Our target is a Vibrio transcriptional regulator of the MerR family, or possibly one domain of it. The site is a patch of helices and loops where a hydrophobic ridge lies between acidic and basic side chains, and our binder is a nanobody. Every structure and binding effect you will meet here is computed, and none is measured.

Here is the target: MLIGAFSKQYNVTERTIRHYESIGLLPTLARNGRYRVFDQDAHQRMMFISRCKQIGLTLSEISELIPFFDAPKGERCKASLKVITDKKSVLNYEIEQKRAQLSRLEQLEKEVQQRIANTC

And here is the starting nanobody, numbered straight along its chain: EVQLVESGGGLVQAGGSLRLSCAASGSIFGIRRMGWYRQAPGKQRVVVASISSDGDTLYSNSVKGRFTISRDNAKNTVYLQMNSLKPEDTAVYYCWLTLDEGGVYWGQGTQVTVSS

Predicted starting complex, target first:
């Protein structure tokens, strides 16, 4: 499969595909003459990358999983669990910060409402 | 450009020890995880060990207790201490790293041969 068809199948730009190759997320591709050929390993790798992005992993987090892509199931699970656990911690921290911000706005809303009752 | 250079491979008898090192150089702003994999002839690559920037380690079951991974962040270097070596540890050992901004980079490999 050539880059144009691969781009269409996974709904990613050709620039993005070339970037993934250059940073090691996709394997070094075989060529048929001057054209890159995307084989089954490239398809499996791209499906994995796509699933990781869908659940909100960053390119950096996905890169930590790539070395374990072909590892035995237990080793893949350990690597994945570490990445998932770290991502959950970051998300929980962000949720707590958003809750604090909302509480501040709720207090300001009360203060502004009292001002409106008096003068606005 | 990131470059990785492995050293420390060689021939050793079963039960012996080797220490691999791998130095990273080039355009590096932050190394997130470093590790080793190995590939025996006709076999698929297998991750051996990895270590994060905060020192969290992962080992394959086949090497746990025998191999120790460590890193020197000031030198951008990763080490693999291999003890109690077995003939099945014979392979080309490759270092790898990931960057904070994303991407995976691989070394050229160093041969480890364990004779019975």
């Amino acid at each position: 499969m050539l880059i144009g068809a691969f781009s269409k199948q996974y709904n990613v730009t050709e620039r993005t595909i070339r970037h993934y190759e250059s940073i090691g997320l996709l394997p070094t591709l075989a060529r048929n003459g001057r054209y890159r050929v995307f084989d089954q390993d490239a398809h499996q790798r791209m499906m994995f990358i796509s699933r990781c992005k869908q659940i909100g992993l960053t390119l950096s987090e996905i890169s930590e999983l790539i070395p374990f892509f072909d590892a035995p199931k237990g080793e893949r699970c350990k690597a994945s669990l570490k990445v998932i656990t770290d991502k959950k911690s970051v998300l929980n921290y962000e949720i707590e910060q958003k809750r604090a911000q909302l509480s501040r706005l709720e207090q300001l809303e009360k203060e502004v409402q009292q001002r409106i009752a008096n003068t606005c | 450009e990131v470059q990785l250079v492995e050293s420390g491979g060689g021939l050793v008898q079963a039960g012996g020890s080797l220490r691999l090192s791998c130095a990273a150089s080039g355009s590096i702003f932050g190394i997130r995880r470093m590790g080793w994999y190995r590939q025996a002839p006709g076999k698929q690559r297998v991750v051996v060990a990895s270590i994060s920037s905060d020192g969290d380690t992962l080992y394959s079951n086949s090497v746990k207790g025998r191999f120790t991974i460590s890193r020197d962040n000031a030198k951008n270097t990763v080490y693999l201490q291999m003890n109690s070596l077995k003939p099945e540890d014979t392979a080309v050992y490759y270092c790898w790293l990931t960057l904070d901004e994303g991407g995976v980079y691989w070394g050229q490999g160093t041969q480890v041969t364990v004779s019975s």

At the outset, the binder's R32 and R33, in CDR1, form salt bridges with target E64. Its V47, L58, W96 and W106 cover the ridge at target P67 and F68, while CDR3 runs past target I23, S60 and S63. Each variant is made from the best design so far, which I'll call the baseline.

We begin with L58→F/E101→A/V104→I on the binder: predicted binding is about flat against the baseline. In CDR2, F58 keeps the leucine's contact with target F68 but loses A79. In CDR3, A101 only grazes target L59, and I104 keeps the backbone hydrogen bond to I23 while trading S63 for G24. Elsewhere, the binder gains contact with target E64 and loses a hydrogen bond to E75. Gains and losses seem to cancel, and the baseline stays.

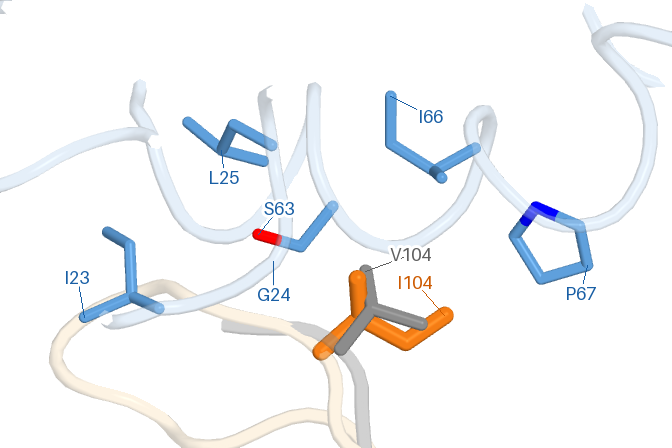
V104→I near target I23, G24, I66 and P67, with the old side chain gray, the new one orange and the target blue. Throughout, dashed lines are the polar contacts of just the one model drawn; the text follows the consensus of the predictions, so the two can differ.

In variant R32→K/D56→S, computed affinity roughly matches the baseline. Lysine reproduces the arginine's salt bridge to target E64 and hydrogen bond to target S60, so either positive side chain appears to serve. In CDR2, S56 gives up the aspartate's contact with target K82, and the binder's L58 slips off F68 and A79. We carry neither mutation forward.

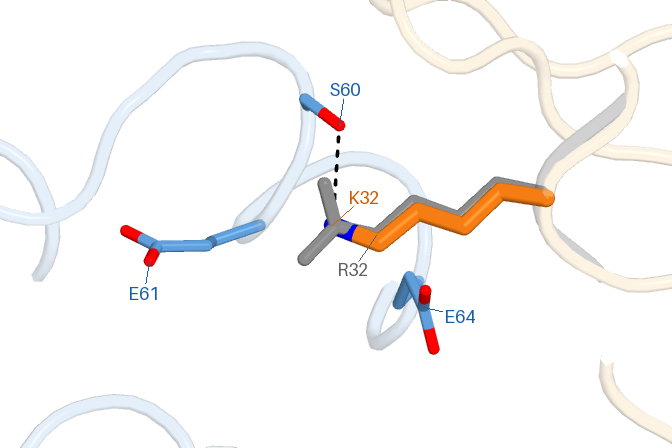
R32→K beside target S60, E61 and E64.

Introducing R32→Y/G103→F/Y105→R greatly decreases predicted affinity. No reliable pose emerges, so we must reason from the old contacts. Tyrosine cannot replace the salt bridge to target E64, and phenylalanine adds bulk where the glycine backbone bonded to target S63. The old Y105 only brushed target S22 and I23. We can't assign the blame to any one mutation.

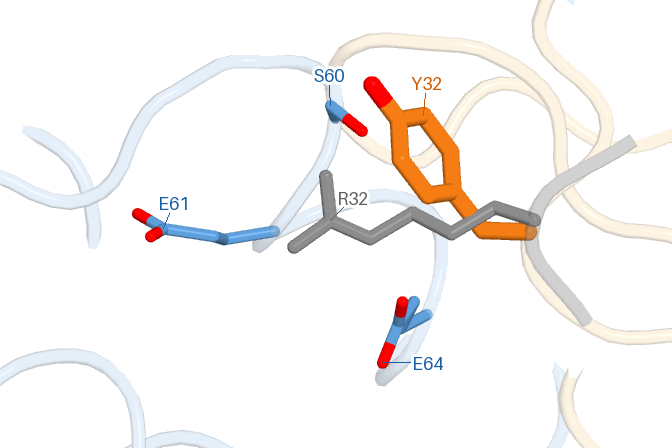
R32→Y laid onto the baseline pose, near target S60, E61 and E64.

Next is R33→N/G103→Y/Y105→R, probably a far worse binder by the calculation. Again the pose is uncertain. This time the other CDR1 arginine loses its charge, and with it the salt bridge to target E64, while another ring replaces the glycine beside target S63. Either could plausibly do harm.

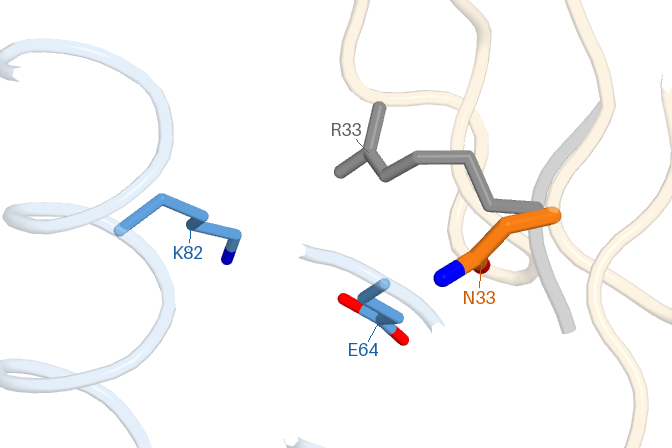
R33→N laid onto the baseline pose, with target E64 and K82.

Relative to the baseline, R32→Y/D100→F/G102→V makes the modelled interaction much weaker. Besides removing the charge at 32, it puts hydrophobic side chains into CDR3, where D100 made a backbone hydrogen bond to target S60 and G102 skimmed L59, S60 and S63. The loop may no longer sit the same way, but we have no dependable pose to check.

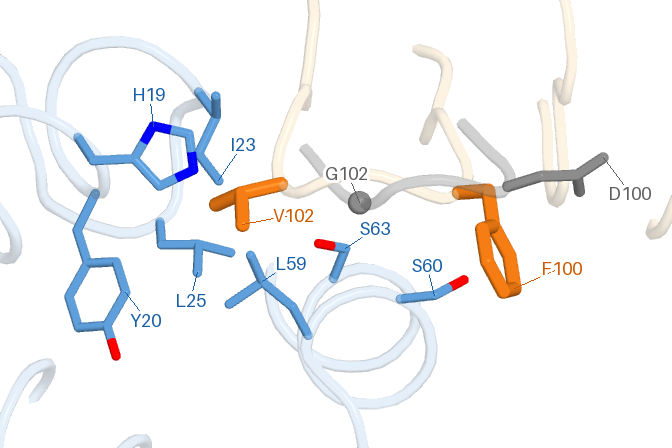
D100→F and G102→V laid onto the baseline pose, near target I23, L59, S60 and S63.

Set the R32→E/S50→M variant against the baseline, and its predicted binding is far inferior. Glutamate at 32 would face target E64, turning attraction into likely repulsion. Methionine is also much longer than the serine that just reached target F68. The binder finds no convincing placement.

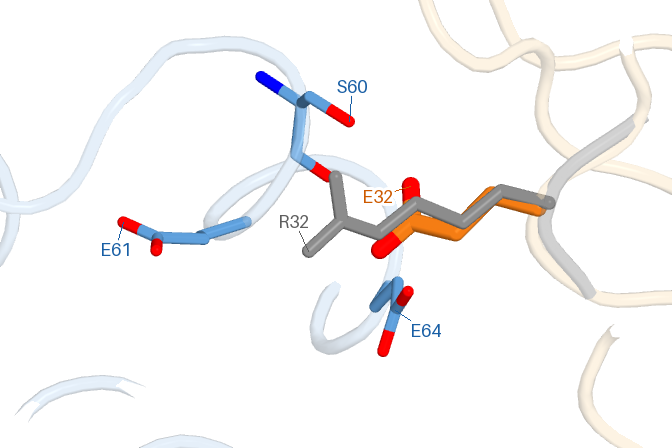
R32→E laid onto the baseline pose, near target S60, E61 and E64.

With R32→K/T98→N/L99→S on the binder, predicted binding is down, and the pose is unreliable. Lysine at 32 was tolerated earlier, so suspicion falls on CDR3. There, T98 rested against target S63, and L99 lay at the edge of target S60. Losing threonine's branched shape, or leucine's bulk, may unsettle the loop.

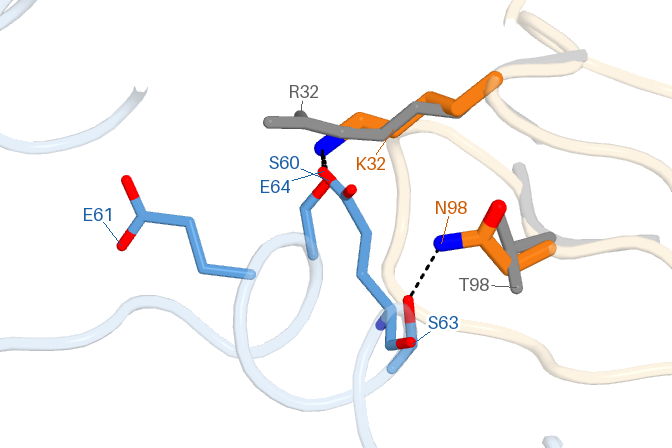
R32→K and T98→N, with target S60, E61, S63 and E64.

For variant R32→D/L58→K/L99→K, computed affinity falls far below the baseline. Once more an acid would confront target E64. Lysine at 58 also puts a charge where leucine covered target F68 and A79, and position 99 gains a charge near target S60. Without a trustworthy pose, these remain suspects.

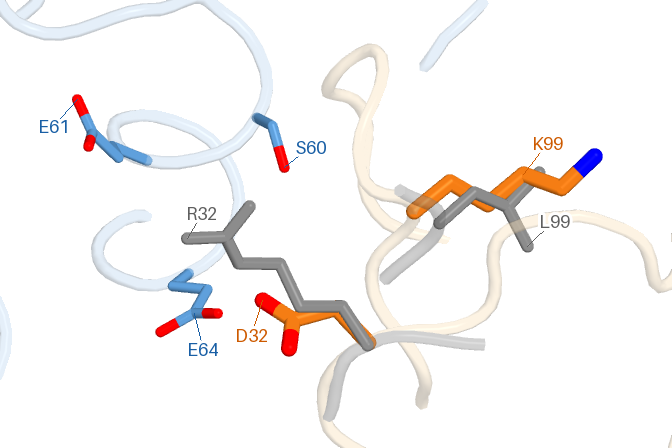
R32→D and L99→K laid onto the baseline pose, near target S60, E61 and E64.

Introducing S52→D/L58→F/Y105→R increases predicted affinity. S52 had no steady contact, whereas D52 brings a negative charge just within reach of target K82. F58 lies against target F68, E75 and K78, and R105 turns a glancing contact into a hydrogen bond to the backbone of target I23. The binder's T98 now bonds to target E64, and its W106 to the backbone of G24.

Notice that F58 appeared in a neutral variant and R105 in failed ones, so a mutation's company matters. We carry all three into the new baseline.

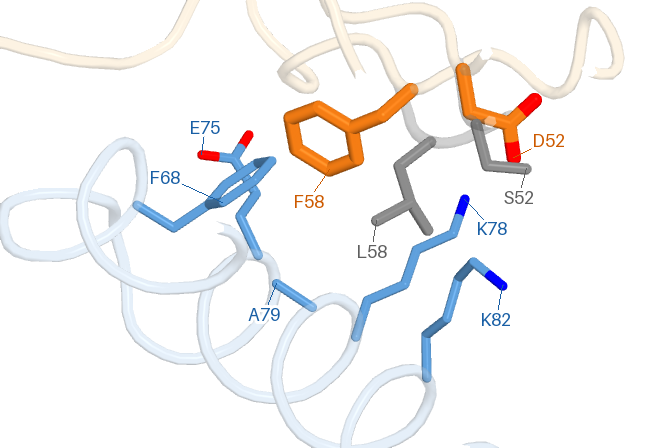
L58→F and S52→D, with target F68, E75, K78, A79 and K82.

Now take F58→N/T98→N/G102→T, which the prediction marks as probably a much worse binder. Asparagine cannot supply the ring's broad surface against target F68, and replacing T98 disturbs a residue that fitted against target S63 and E64. Threonine also adds a branch at 102, near target S60. No firm pose separates these effects.

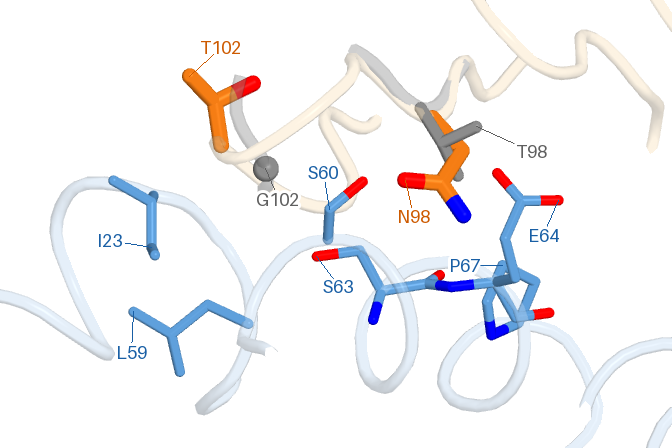
T98→N and G102→T laid onto the baseline pose, near target S60, S63 and E64.

Compared with the baseline, F58→L/G103→D makes the predicted interaction much weaker and leaves the pose unresolved. Shrinking the ring may cost contact with target E75 and K78, but leucine served in the starting design. That points toward 103, where aspartate would constrain a backbone that bonded to target S63.

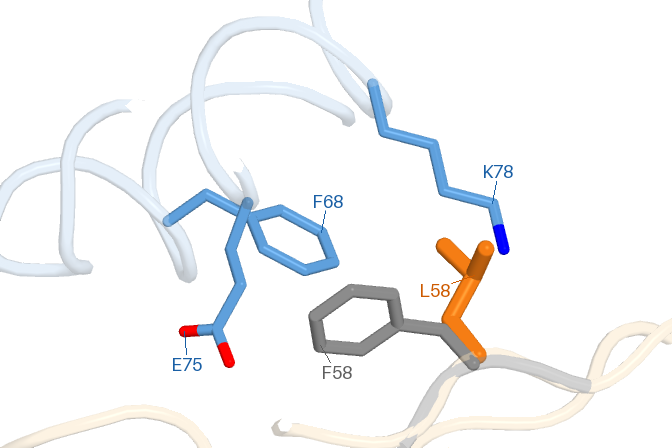
F58→L laid onto the baseline pose, near target F68, E75 and K78.

When we set S50→P/D100→G against the baseline, its modelled binding is superior. Where serine hardly reached target F68, proline's nonpolar ring settles against it. G100 keeps the hydrogen bond to target S60, which needs only backbone. The binder's R32 loses its own bond to that serine, but R33 gains hydrogen bonds to the backbones of target E64 and A79. Better coverage of the ridge may contribute, though neither mutation is tested alone. Both join the baseline.

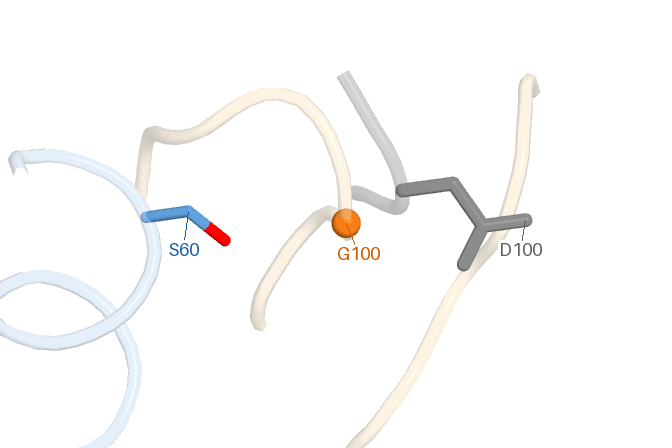
D100→G beside target S60.

With L99→S/G102→M/V104→L on the binder, predicted binding is sharply down. V104 bonded to the backbone of target I23 and nestled against S63, I66 and P67. Isoleucine, which also branches next to the backbone, kept much of that, and leucine may fit less well. But L99 and G102, both at the margin of target S60, change too, and there is no credible pose.

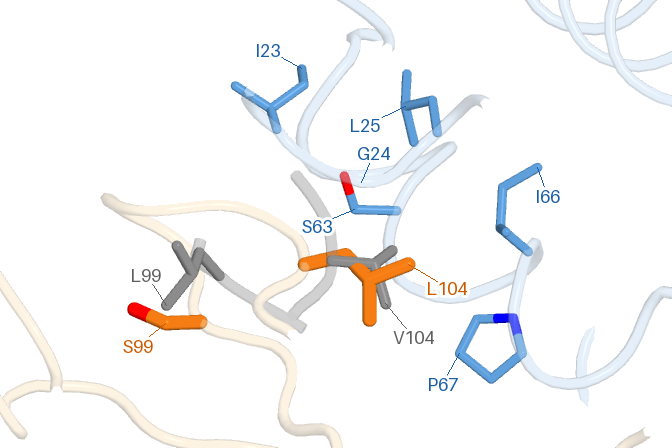
V104→L and L99→S laid onto the baseline pose, with target I23, S63, I66 and P67.

In variant F29→S/D56→S/G102→E, computed affinity rises above the baseline. Binder positions 29 and 56 have no steady target contact before or after. E102 lightly touches target I23, where the glycine skimmed L59, S60 and S63. The backbone bond from the binder's G100 moves from target S60 to S63, G103 loses its bond to S63, and R33 loses its salt bridge to E64. These contacts don't explain the gain, but all three mutations go forward.

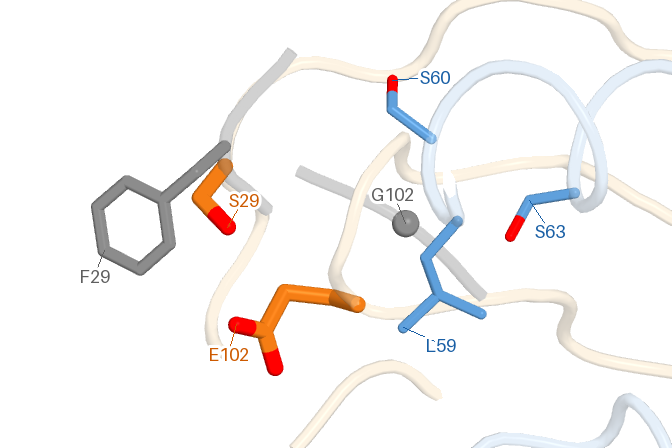
G102→E and F29→S, with target L59, S60 and S63.

Introducing D54→G/G103→D greatly decreases expected affinity. In this baseline, D54 in CDR2 forms a salt bridge with target K82, which glycine cannot make. G103 lies close to target I23, L25 and S63, where a charged side chain may be hard to accommodate. The pose is uncertain, and either change could be responsible.

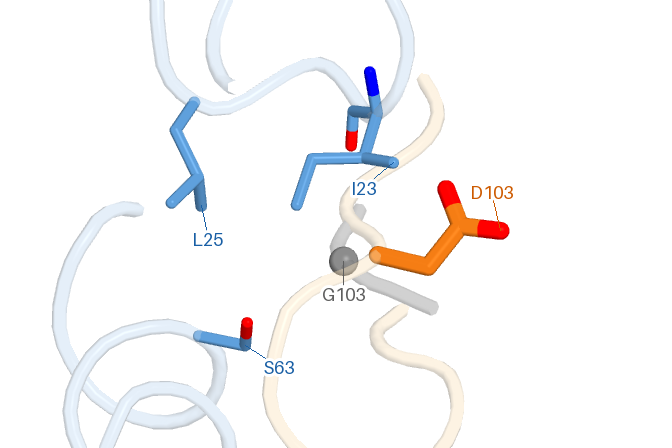
G103→D laid onto the baseline pose, near target I23, L25 and S63.

Then there is R32→H/R33→H/G103→Y, probably a far worse binder in the model. Histidine is shorter than arginine and mostly uncharged, so it is unlikely to preserve the salt bridge from 32 to target E64, or the reach from 33 to the backbones of E64 and A79. Position 103 again receives a ring, and no reliable pose results.

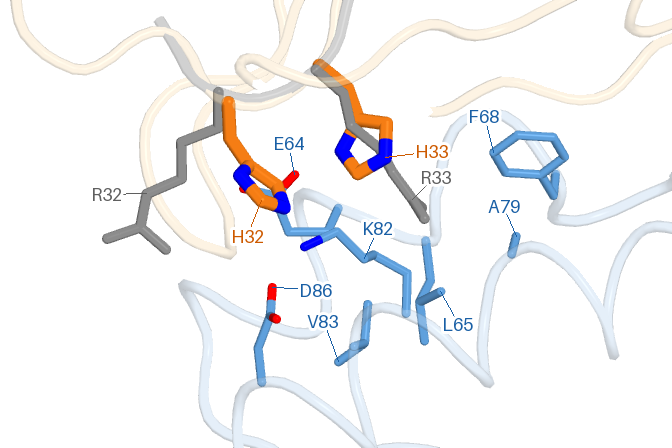
R32→H and R33→H laid onto the baseline pose, near target E64, F68, A79 and K82.

Our best design, then, carries F29→S/S50→P/S52→D/D56→S/L58→F/D100→G/G102→E/Y105→R. It is predicted to bind far better than the start, with moderate confidence in its interface.

Here is its sequence: EVQLVESGGGLVQAGGSLRLSCAASGSISGIRRMGWYRQAPGKQRVVVAPIDSDGSTFYSNSVKGRFTISRDNAKNTVYLQMNSLKPEDTAVYYCWLTLGEEGVRWGQGTQVTVSS

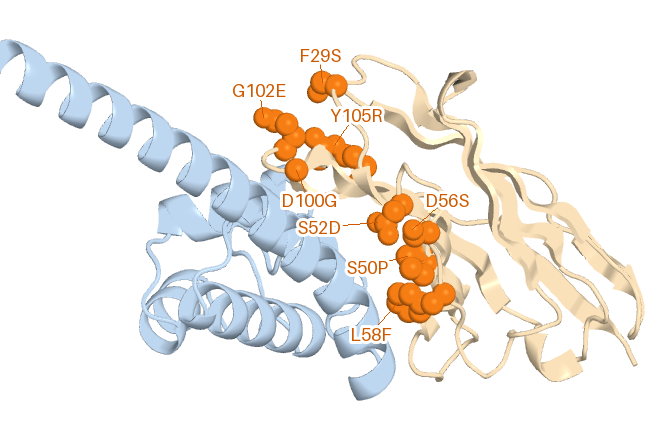
The final complex, with the target pale blue, the binder pale orange and side chains that differ from the start as orange spheres.

So what does this target want? The predictions favor a nonpolar cover for target P67 and F68, supplied by the binder's V47, P50, F58, W96 and W106. They favor matching charges around it: arginine or lysine at binder position 32 for target E64, aspartates at 52 and 54 near target K82, and framework R45 for target D70. Arginine at 33 provides the reach to bond with the target's backbone.

In CDR3, they favor threonine at 98 against target S63 and E64, glycine at 100 and 103, valine or perhaps isoleucine at 104, and arginine at 105 bonding to the backbone of target I23.

Because the mutations came in groups, the warnings are inferences. The predictions argue against acidic or neutral residues at 32, shorter ones at 33, polar ones at 58, asparagine at 98, polar replacements for L99, and rings or aspartate at 103.